Target, the ribonuclease P protein component from Thermotogota: MNLKDQSLSKNERLRRKADFDRVFKKGKSIVDPFFVVLYVKNGLPFSRIGVSIKRKFGKANSRNRLRRLVKEVYRTNKSAFPNGYDILFIARKDLSDLFKKRKVGFIDMVPVVIRIAEKTGETSDEKDTAVSDRFLQEKDLT

Starting design, a 90-residue helical minibinder: NEFLKILKKINAELKKLKYINKFKKLLKKQKKEQKKESSKEEGIEFIVYLFRKFLFETDDEEDLKVIIEVFKNNVPSEVWERFKPFYKAL

Predicted starting complex, target first:
């Protein structure tokens, strides 16, 4: 099953500024040692991903290599994620540092991406009402 | 509106930073998109959005400290607790 759907077409990628801004505004958050992940329903039959890395975390070619790595790991594990979400992986400093030191590669990233996929599955209820409240699930907004 | 008071305080404290034009631009875009009274949930959502954008787009560590303190000092503690894991992550 998973080995048969390992493509990542252009329409499965966040590309427009408005799409990134929407995820920043409305996305629920998952905090992981390597990423902050923002995700929100998109109304499409498939999910779209983006990878964001702050400019201070590396030169452009290094950041592009890390983006490609994250997209590749996502592409090969797409079935672990829910469909119909815009998903933005924001790399944290520690990941970027380990990547530049060549201490994290594809094999190391697989379990990271899988545990994030599991968390998106746990909170991908049909009734998403609160933005960025995953860590603070018991907060009252009244 | 309580969230308008919070936004005004944040705006006043950020005037001396190079990010004030970005803040005004985001605020203007938000007002245009709503065109109606905002709910409490919409006000919180916008403050979360502003914080996330400033945290991600600010590279200078001293500016980050100022932005974090400005938001911490001006949002209700229950709203701040929603930000706390996020800002420590970035």
């Amino acid at each position: 099953m998973n080995l048969k759907d390992q493509s990542l077409s252009k329409n499965e990628r966040l590309r427009r500024k408005a799409d990134f801004d929407r995820v920043f505004k409305k996305g629920k958050s998952i905090v992981d040692p390597f990423f902050v992940v923002l995700y929100v329903k998109n109304g499409l039959p498939f999910s779209r991903i983006g990878v964001s890395i702050k400019r201070k975390f590396g030169k452009a070619n290094s950041r592009n290599r890390l983006r490609r790595l994250v997209k590749e790991v996502y592409r090969t594990n797409k079935s672990a994620f829910p469909n119909g979400y815009d998903i933005l992986f924001i790399a944290r400093k520690d990941l970027s540092d380990l990547f530049k030191k060549r201490k994290v590669g594809f094999i190391d990233m697989v379990p990271v991406v899988i545990r994030i996929a599991e968390k998106t599955g746990e909170t991908s209820d049909e009734k998403d009402t609160a933005v960025s409240d995953r860590f603070l699930q018991e907060k009252d907004l009244t | 509106n309580e969230f308008l008071k919070i936004l005004k305080k944040i705006n006043a404290e950020l005037k001396k930073l190079k990010y004030i034009n970005k803040f005004k631009k985001l605020l203007k875009k938000q007002k245009k998109e709503q065109k109606k009274e905002s709910s409490k949930e919409e006000g919180i959502e916008f403050i979360v959005y502003l914080f996330r954008k400033f945290l991600f787009e600010t590279d200078d560590e001293e500016d980050l400290k100022v932005i974090i303190e400005v938001f911490k000092n001006n949002v209700p503690s229950e709203v701040w607790e929603r930000f706390k894991p996020f800002y420590k992550a970035l």

Every verdict on binding comes from a predicted interface, so structures and outcomes alike are computed, not measured.

The target site has a nonpolar patch formed by F24, on a helix, and the strand residues V31, V36, L38 and I90. Its surroundings are mostly basic (K17, K25, K26, K54, R55, K56 and R92), with one acid, D21. At the start, binder helix 3 sets Y49, R52, K53 and F56 around target F24, the following loop meets target K54 and K56, and helix 5 reaches target V36 and R92.

## Design 1: R52S/F56V/A89L

Against the target, the R52S/F56V/A89L variant is predicted to perform far worse than the starting design. Originally, binder R52 hydrogen-bonds to the target backbone, F56 rests on target F24 and I90, and A89 meets target R92. The variant cannot be placed reliably on the target, and this design alone cannot separate the three mutations. The starting design remains the current lead.

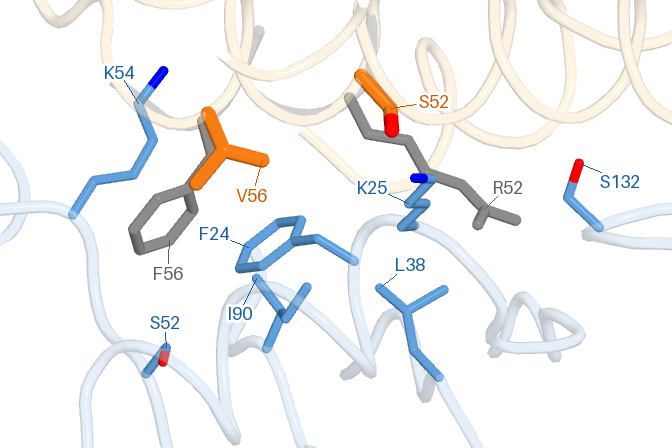
F56V and R52S laid onto the starting pose, with old side chains gray, new ones orange and target residues, including F24, L38, K54 and I90, blue. In every panel, a dashed line is a polar contact in that particular model; a bond that most other predictions lack is treated as absent in the text.

## Design 2: R52S

Given R52S alone, predicted binding drops steeply. In the current lead, this helix 3 arginine lies against target F24 and L38 and hydrogen-bonds to the backbone of F24 and G27. Serine is probably too short for either job, and no convincing complex emerges. The mutation is discarded, and it would be enough to account for design 1.

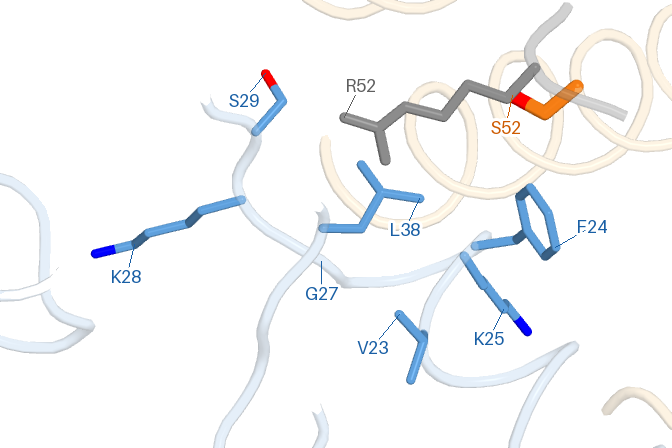
R52S beside target F24, G27, S29 and L38.

## Design 3: A89L

Within the binder, A89L increases the predicted affinity for the target. The helix 5 alanine touches target R92 and hydrogen-bonds to it through its own backbone, whereas leucine leans on target K54 and I90. The binder shifts: F86 reaches target F24, the F56 backbone bonds to target K54, and D59 forms a salt bridge with that lysine. The larger nonpolar side chain plausibly seats helix 5 better on the patch. This becomes the current lead.

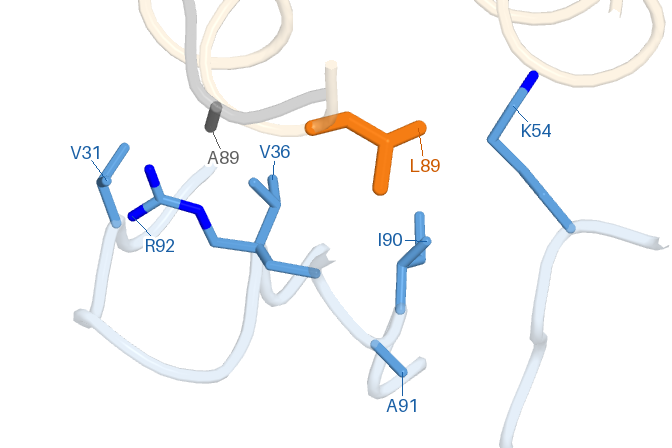
A89L among target V36, K54, I90 and R92.

## Design 4: Y49R/K53Q/P85L

The computed outcome of Y49R/K53Q/P85L is a large loss in target engagement. On helix 3 of the current lead, Y49 covers target D21, F24 and K25, while K53 pairs with D21 and touches F24. P85, on helix 5, only grazes the target strands. The variant has no dependable placement. Trading an aromatic ring for a positive charge beside target K25 may hurt, but no mutation is isolated here, and none is kept.

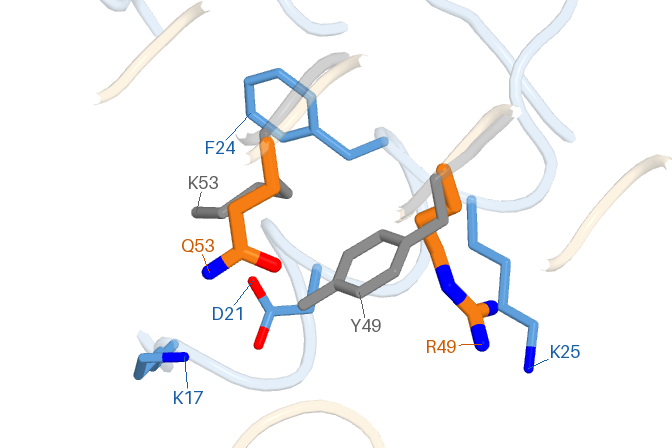
Y49R and K53Q laid onto the earlier pose, with target K17, D21, F24 and K25.

## Design 5: K88E

The K88E variant is modelled to perform worse than the current lead. On helix 5, K88 lies against target V31, and its backbone bonds to target R92. Glutamate merely brushes R92. Three contacts gained in design 3 also disappear: binder D59 with target K54, F86 with F24, and L89 with I90. An acid might seem suited to this basic target, but the lysine appears to help position the helix, and it stays.

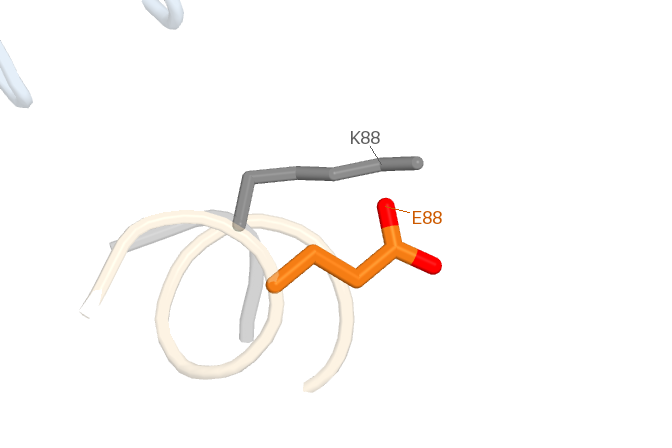
K88E, with the old binder laid onto the new pose and no target residue near enough to draw.

## Design 6: Q30G

With Q30G, predicted binding rises. The helix 2 glutamine only skims target K25, and glycine makes no lasting contact. Elsewhere, binder R52 gains a hydrogen bond to target S29. Removing the side chain may let nearby residues settle, though the contacts at position 30 do not explain the gain. The current lead now carries Q30G/A89L.

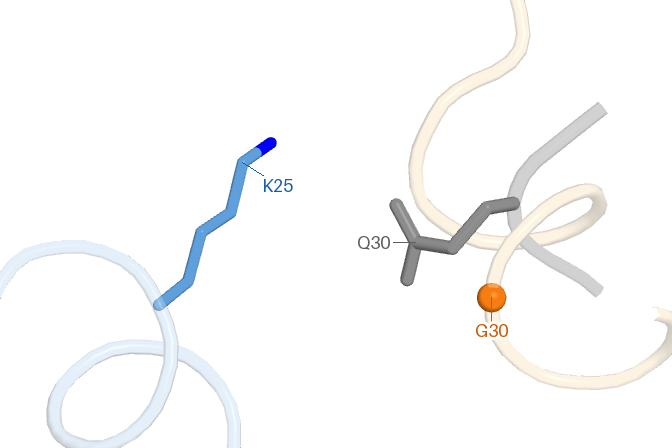
Q30G near target K25.

## Design 7: S39T/L55M/F56V

Together, S39T/L55M/F56V increase the binder's expected affinity. Loop position 39 stays off the target. On helix 3, methionine at 55 keeps the backbone hydrogen bond to target K54. Valine at 56 keeps its own backbone bond to K54 and still touches target F24 and I90, but gives up the ring's packing against S52, I53 and K54.

On helix 5, binder P85 now rests on target V31 and K88 on target R92, while F86 leaves target F24. Binder E33 also loses an unfavorable approach to target D21. No single mutation can take the credit, but position 56 evidently does not need an aromatic ring in this setting. All three join the current lead.

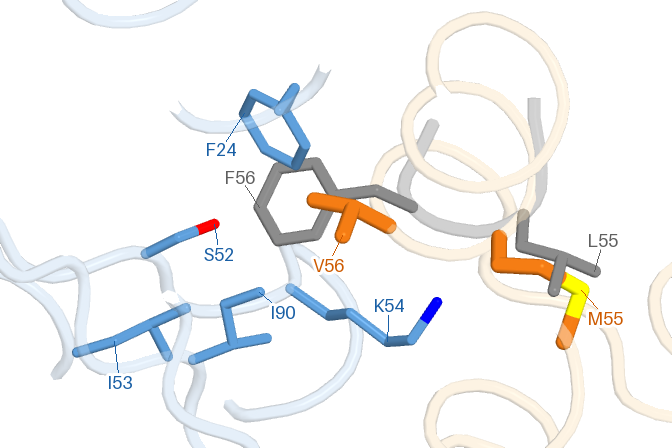
F56V and L55M with target F24, S52, I53, K54 and I90.

## Design 8: K29E

For engagement of the target, K29E is a predicted loss. On helix 2, K29 forms a salt bridge with target D21 while sitting near the like-charged K17. Glutamate bridges to K17 instead, and binder E33 again approaches D21. The inference is that a positive partner for target D21 is worth more here than a negative one for K17. K29 is retained.

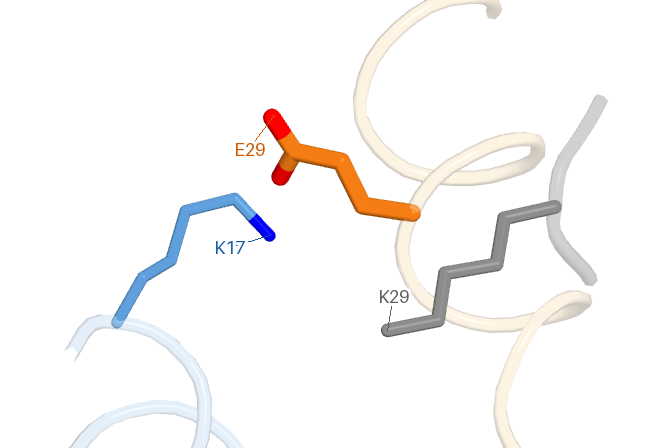
K29E and target K17, with the old binder laid onto the new pose.

## Design 9: R52S

Built on the current lead, the R52S variant is predicted to perform far worse. The arginine still bonds to the backbone of target F24 and G27 and lies across F24 and L38, and with serine the binding arrangement is again uncertain. The mutations accepted since design 2 apparently cannot make up for those contacts. R52 stays.

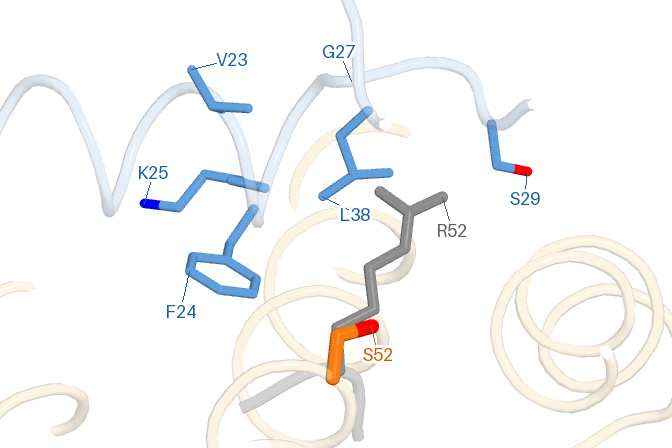
R52S laid onto the earlier pose, near target F24, G27 and L38.

## Design 10: F83L

Given F83L, computed binding stays about level. Neither side chain at this helix 5 position holds a contact with the target, which probably explains the tolerance. Binder P85 loses its packing against target V31 at no evident cost. The current lead is unchanged.

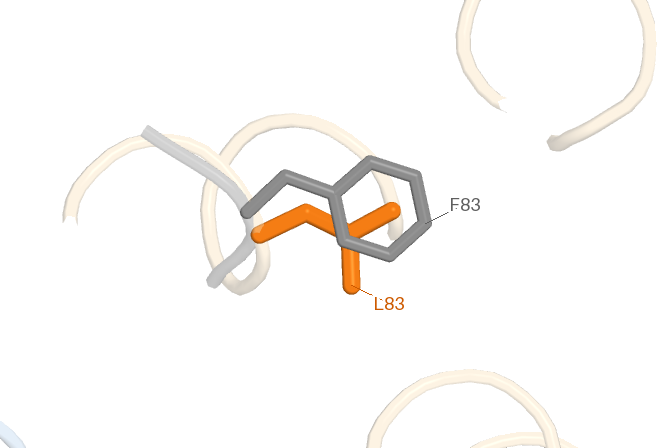
F83L, with no target residue close enough to show.

## Design 11: R52H

R52H leaves the predicted affinity essentially unaltered. Histidine keeps the packing against target F24 and L38 and the hydrogen bond to the F24 backbone, but loses the bond to G27. As the binder shifts, V48 meets target K25, and D59 forms salt bridges with target K54 and K56. In exchange, hydrogen bonds are lost from binder Y49 to target D21 and from M55 and T58 to target K54.

Set beside serine, histidine suggests that position 52 needs bulk and a hydrogen-bond donor that reaches the target backbone, more than it needs arginine itself. With no gain, the current lead keeps R52.

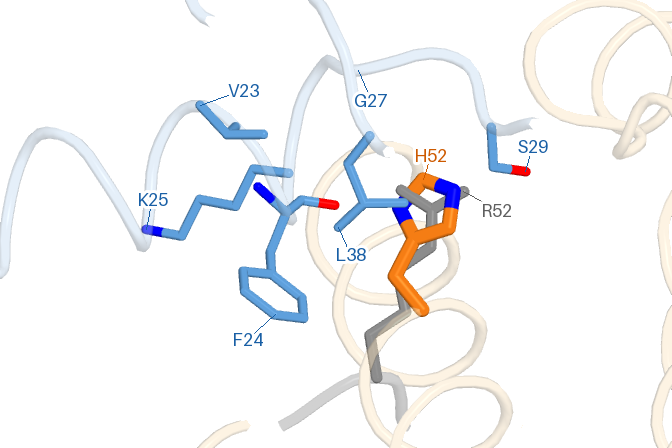
R52H beside target F24, G27, S29 and L38.

## Design 12: E37N

The modelled outcome of E37N is no appreciable change in engagement. This loop residue has no persistent target contact as either acid or amide, so its charge seems to matter little to the interface. The mutation is not carried forward.

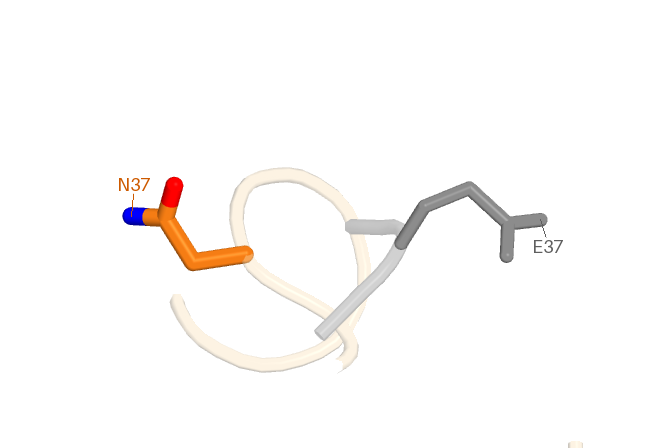
E37N, with the old binder laid onto the new pose and no target residue within drawing range.

## Design 13: Y49D/L64Y/P85I

Against the target, Y49D/L64Y/P85I is expected to perform far worse than the current lead. Before mutation, binder Y49 hydrogen-bonds to target D21 and covers D21, F24 and K25. L64, on helix 4, just reaches target K54, and P85 sits against target S29 and V31. The variant yields no trustworthy complex, so the loss cannot be divided among the three. All are set aside.

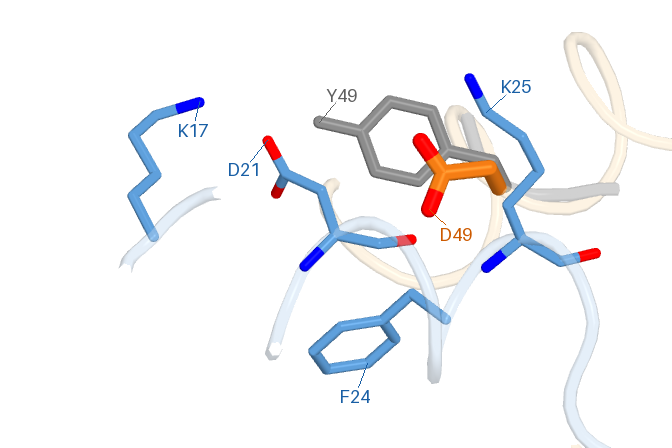
Y49D laid onto the earlier pose, with target K17, D21, F24 and K25.

## Design 14: K88E

With K88E on the current lead, predicted binding drops. This time glutamate keeps both the packing and the backbone bond to target R92, and even adds a salt bridge to it. It lacks the lysine's contact with target V31, as it did in design 5. Lysine's longer hydrocarbon stretch against V31 may therefore count for more than a surface charge pair. K88 stays.

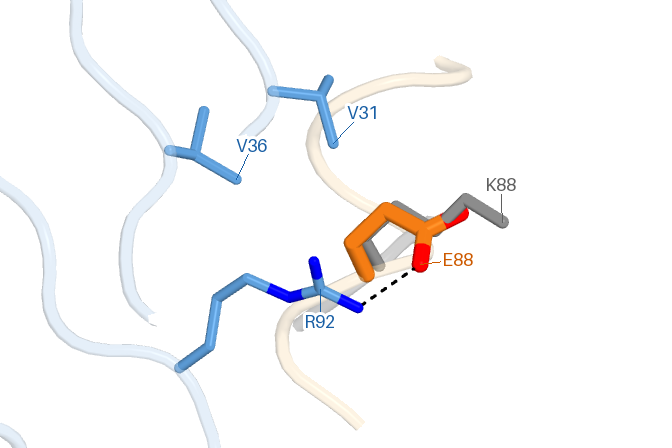
K88E with target V31, V36 and R92.

## Design 15: Y49D

On its own, Y49D sharply decreases the computed affinity. The tyrosine's hydrogen bond to target D21 and its packing against F24 and K25 give way to a complex with no reliable geometry. Aspartate removes the ring and would put a negative charge next to D21. This suffices to account for design 13, leaving L64Y and P85I unresolved. Loss of the ring is also a plausible common cause with design 4, where the replacement has the opposite charge. Y49 is kept.

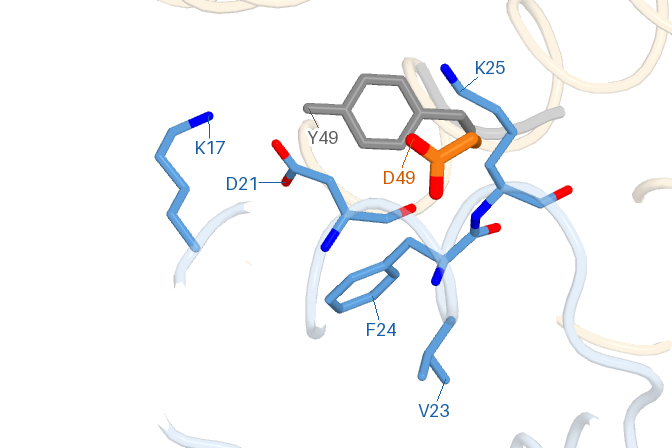
Y49D laid onto the earlier pose, beside target D21, V23, F24 and K25.

## Design 16: F86V

For target engagement, F86V is a large predicted loss. On helix 5, the phenylalanine spans target V36, L38 and I90. With valine the binder shifts, and residue 86 instead touches target I30 and forms backbone-to-backbone hydrogen bonds with S29 and V31. Binder K88 loses its packing against target R92, and L89 against target I90. Valine is probably too small to cover the patch, and the new bonds do not appear to compensate. F86 remains.

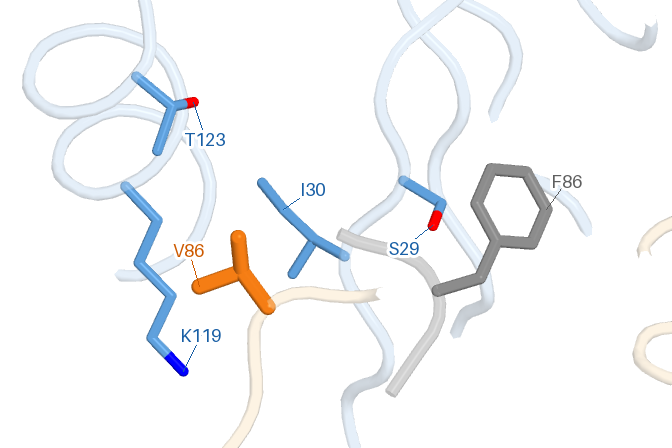
F86V, with the old binder laid onto the new pose, near target S29, I30, K119 and T123.

## Final design

The best overall is design 7, which carries Q30G/S39T/L55M/F56V/A89L. It is predicted to bind far better than the start, with a confidently modelled interface.

Final sequence: NEFLKILKKINAELKKLKYINKFKKLLKKGKKEQKKESTKEEGIEFIVYLFRKFMVETDDEEDLKVIIEVFKNNVPSEVWERFKPFYKLL

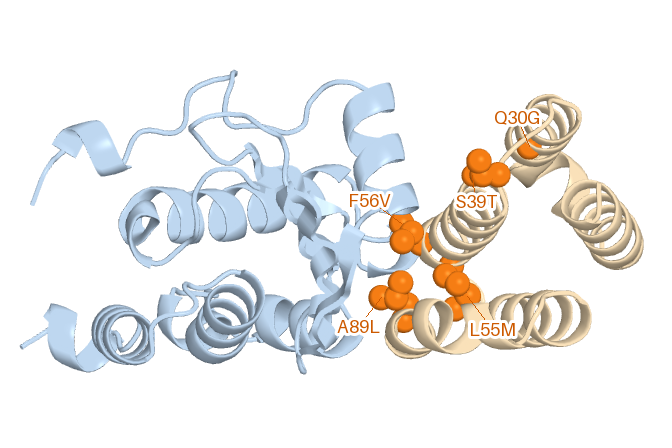
The whole final complex, with the target pale blue, the binder pale orange and side chains that differ from the start as orange spheres.

## What this target wants

The predictions favor two binder helices covering the nonpolar patch. On helix 3, they favor tyrosine at 49 against target D21, F24 and K25, and a sizeable hydrogen-bond donor at 52, arginine or histidine, reaching the F24 backbone. Position 56 meets target F24 and I90 with a nonpolar side chain, and valine suffices in the final design. The binder backbone from 55 to 59 adds hydrogen bonds to target K54 and K56.

On helix 5, they favor phenylalanine at 86 across target V36, L38 and I90, leucine over alanine at 89, and lysine at 88 against target V31 and R92. On helix 2, they prefer lysine at 29, paired with target D21, and glycine over glutamine at 30. Binder positions 37 and 83 tolerate the mutations tried.

The predictions argue against serine at 52, aspartate at 49 and valine at 86, all of which shrink a side chain that packs against the target. They also argue against adding acids simply because the target is basic: glutamate at 29 or 88 lowers predicted binding even when it forms a salt bridge.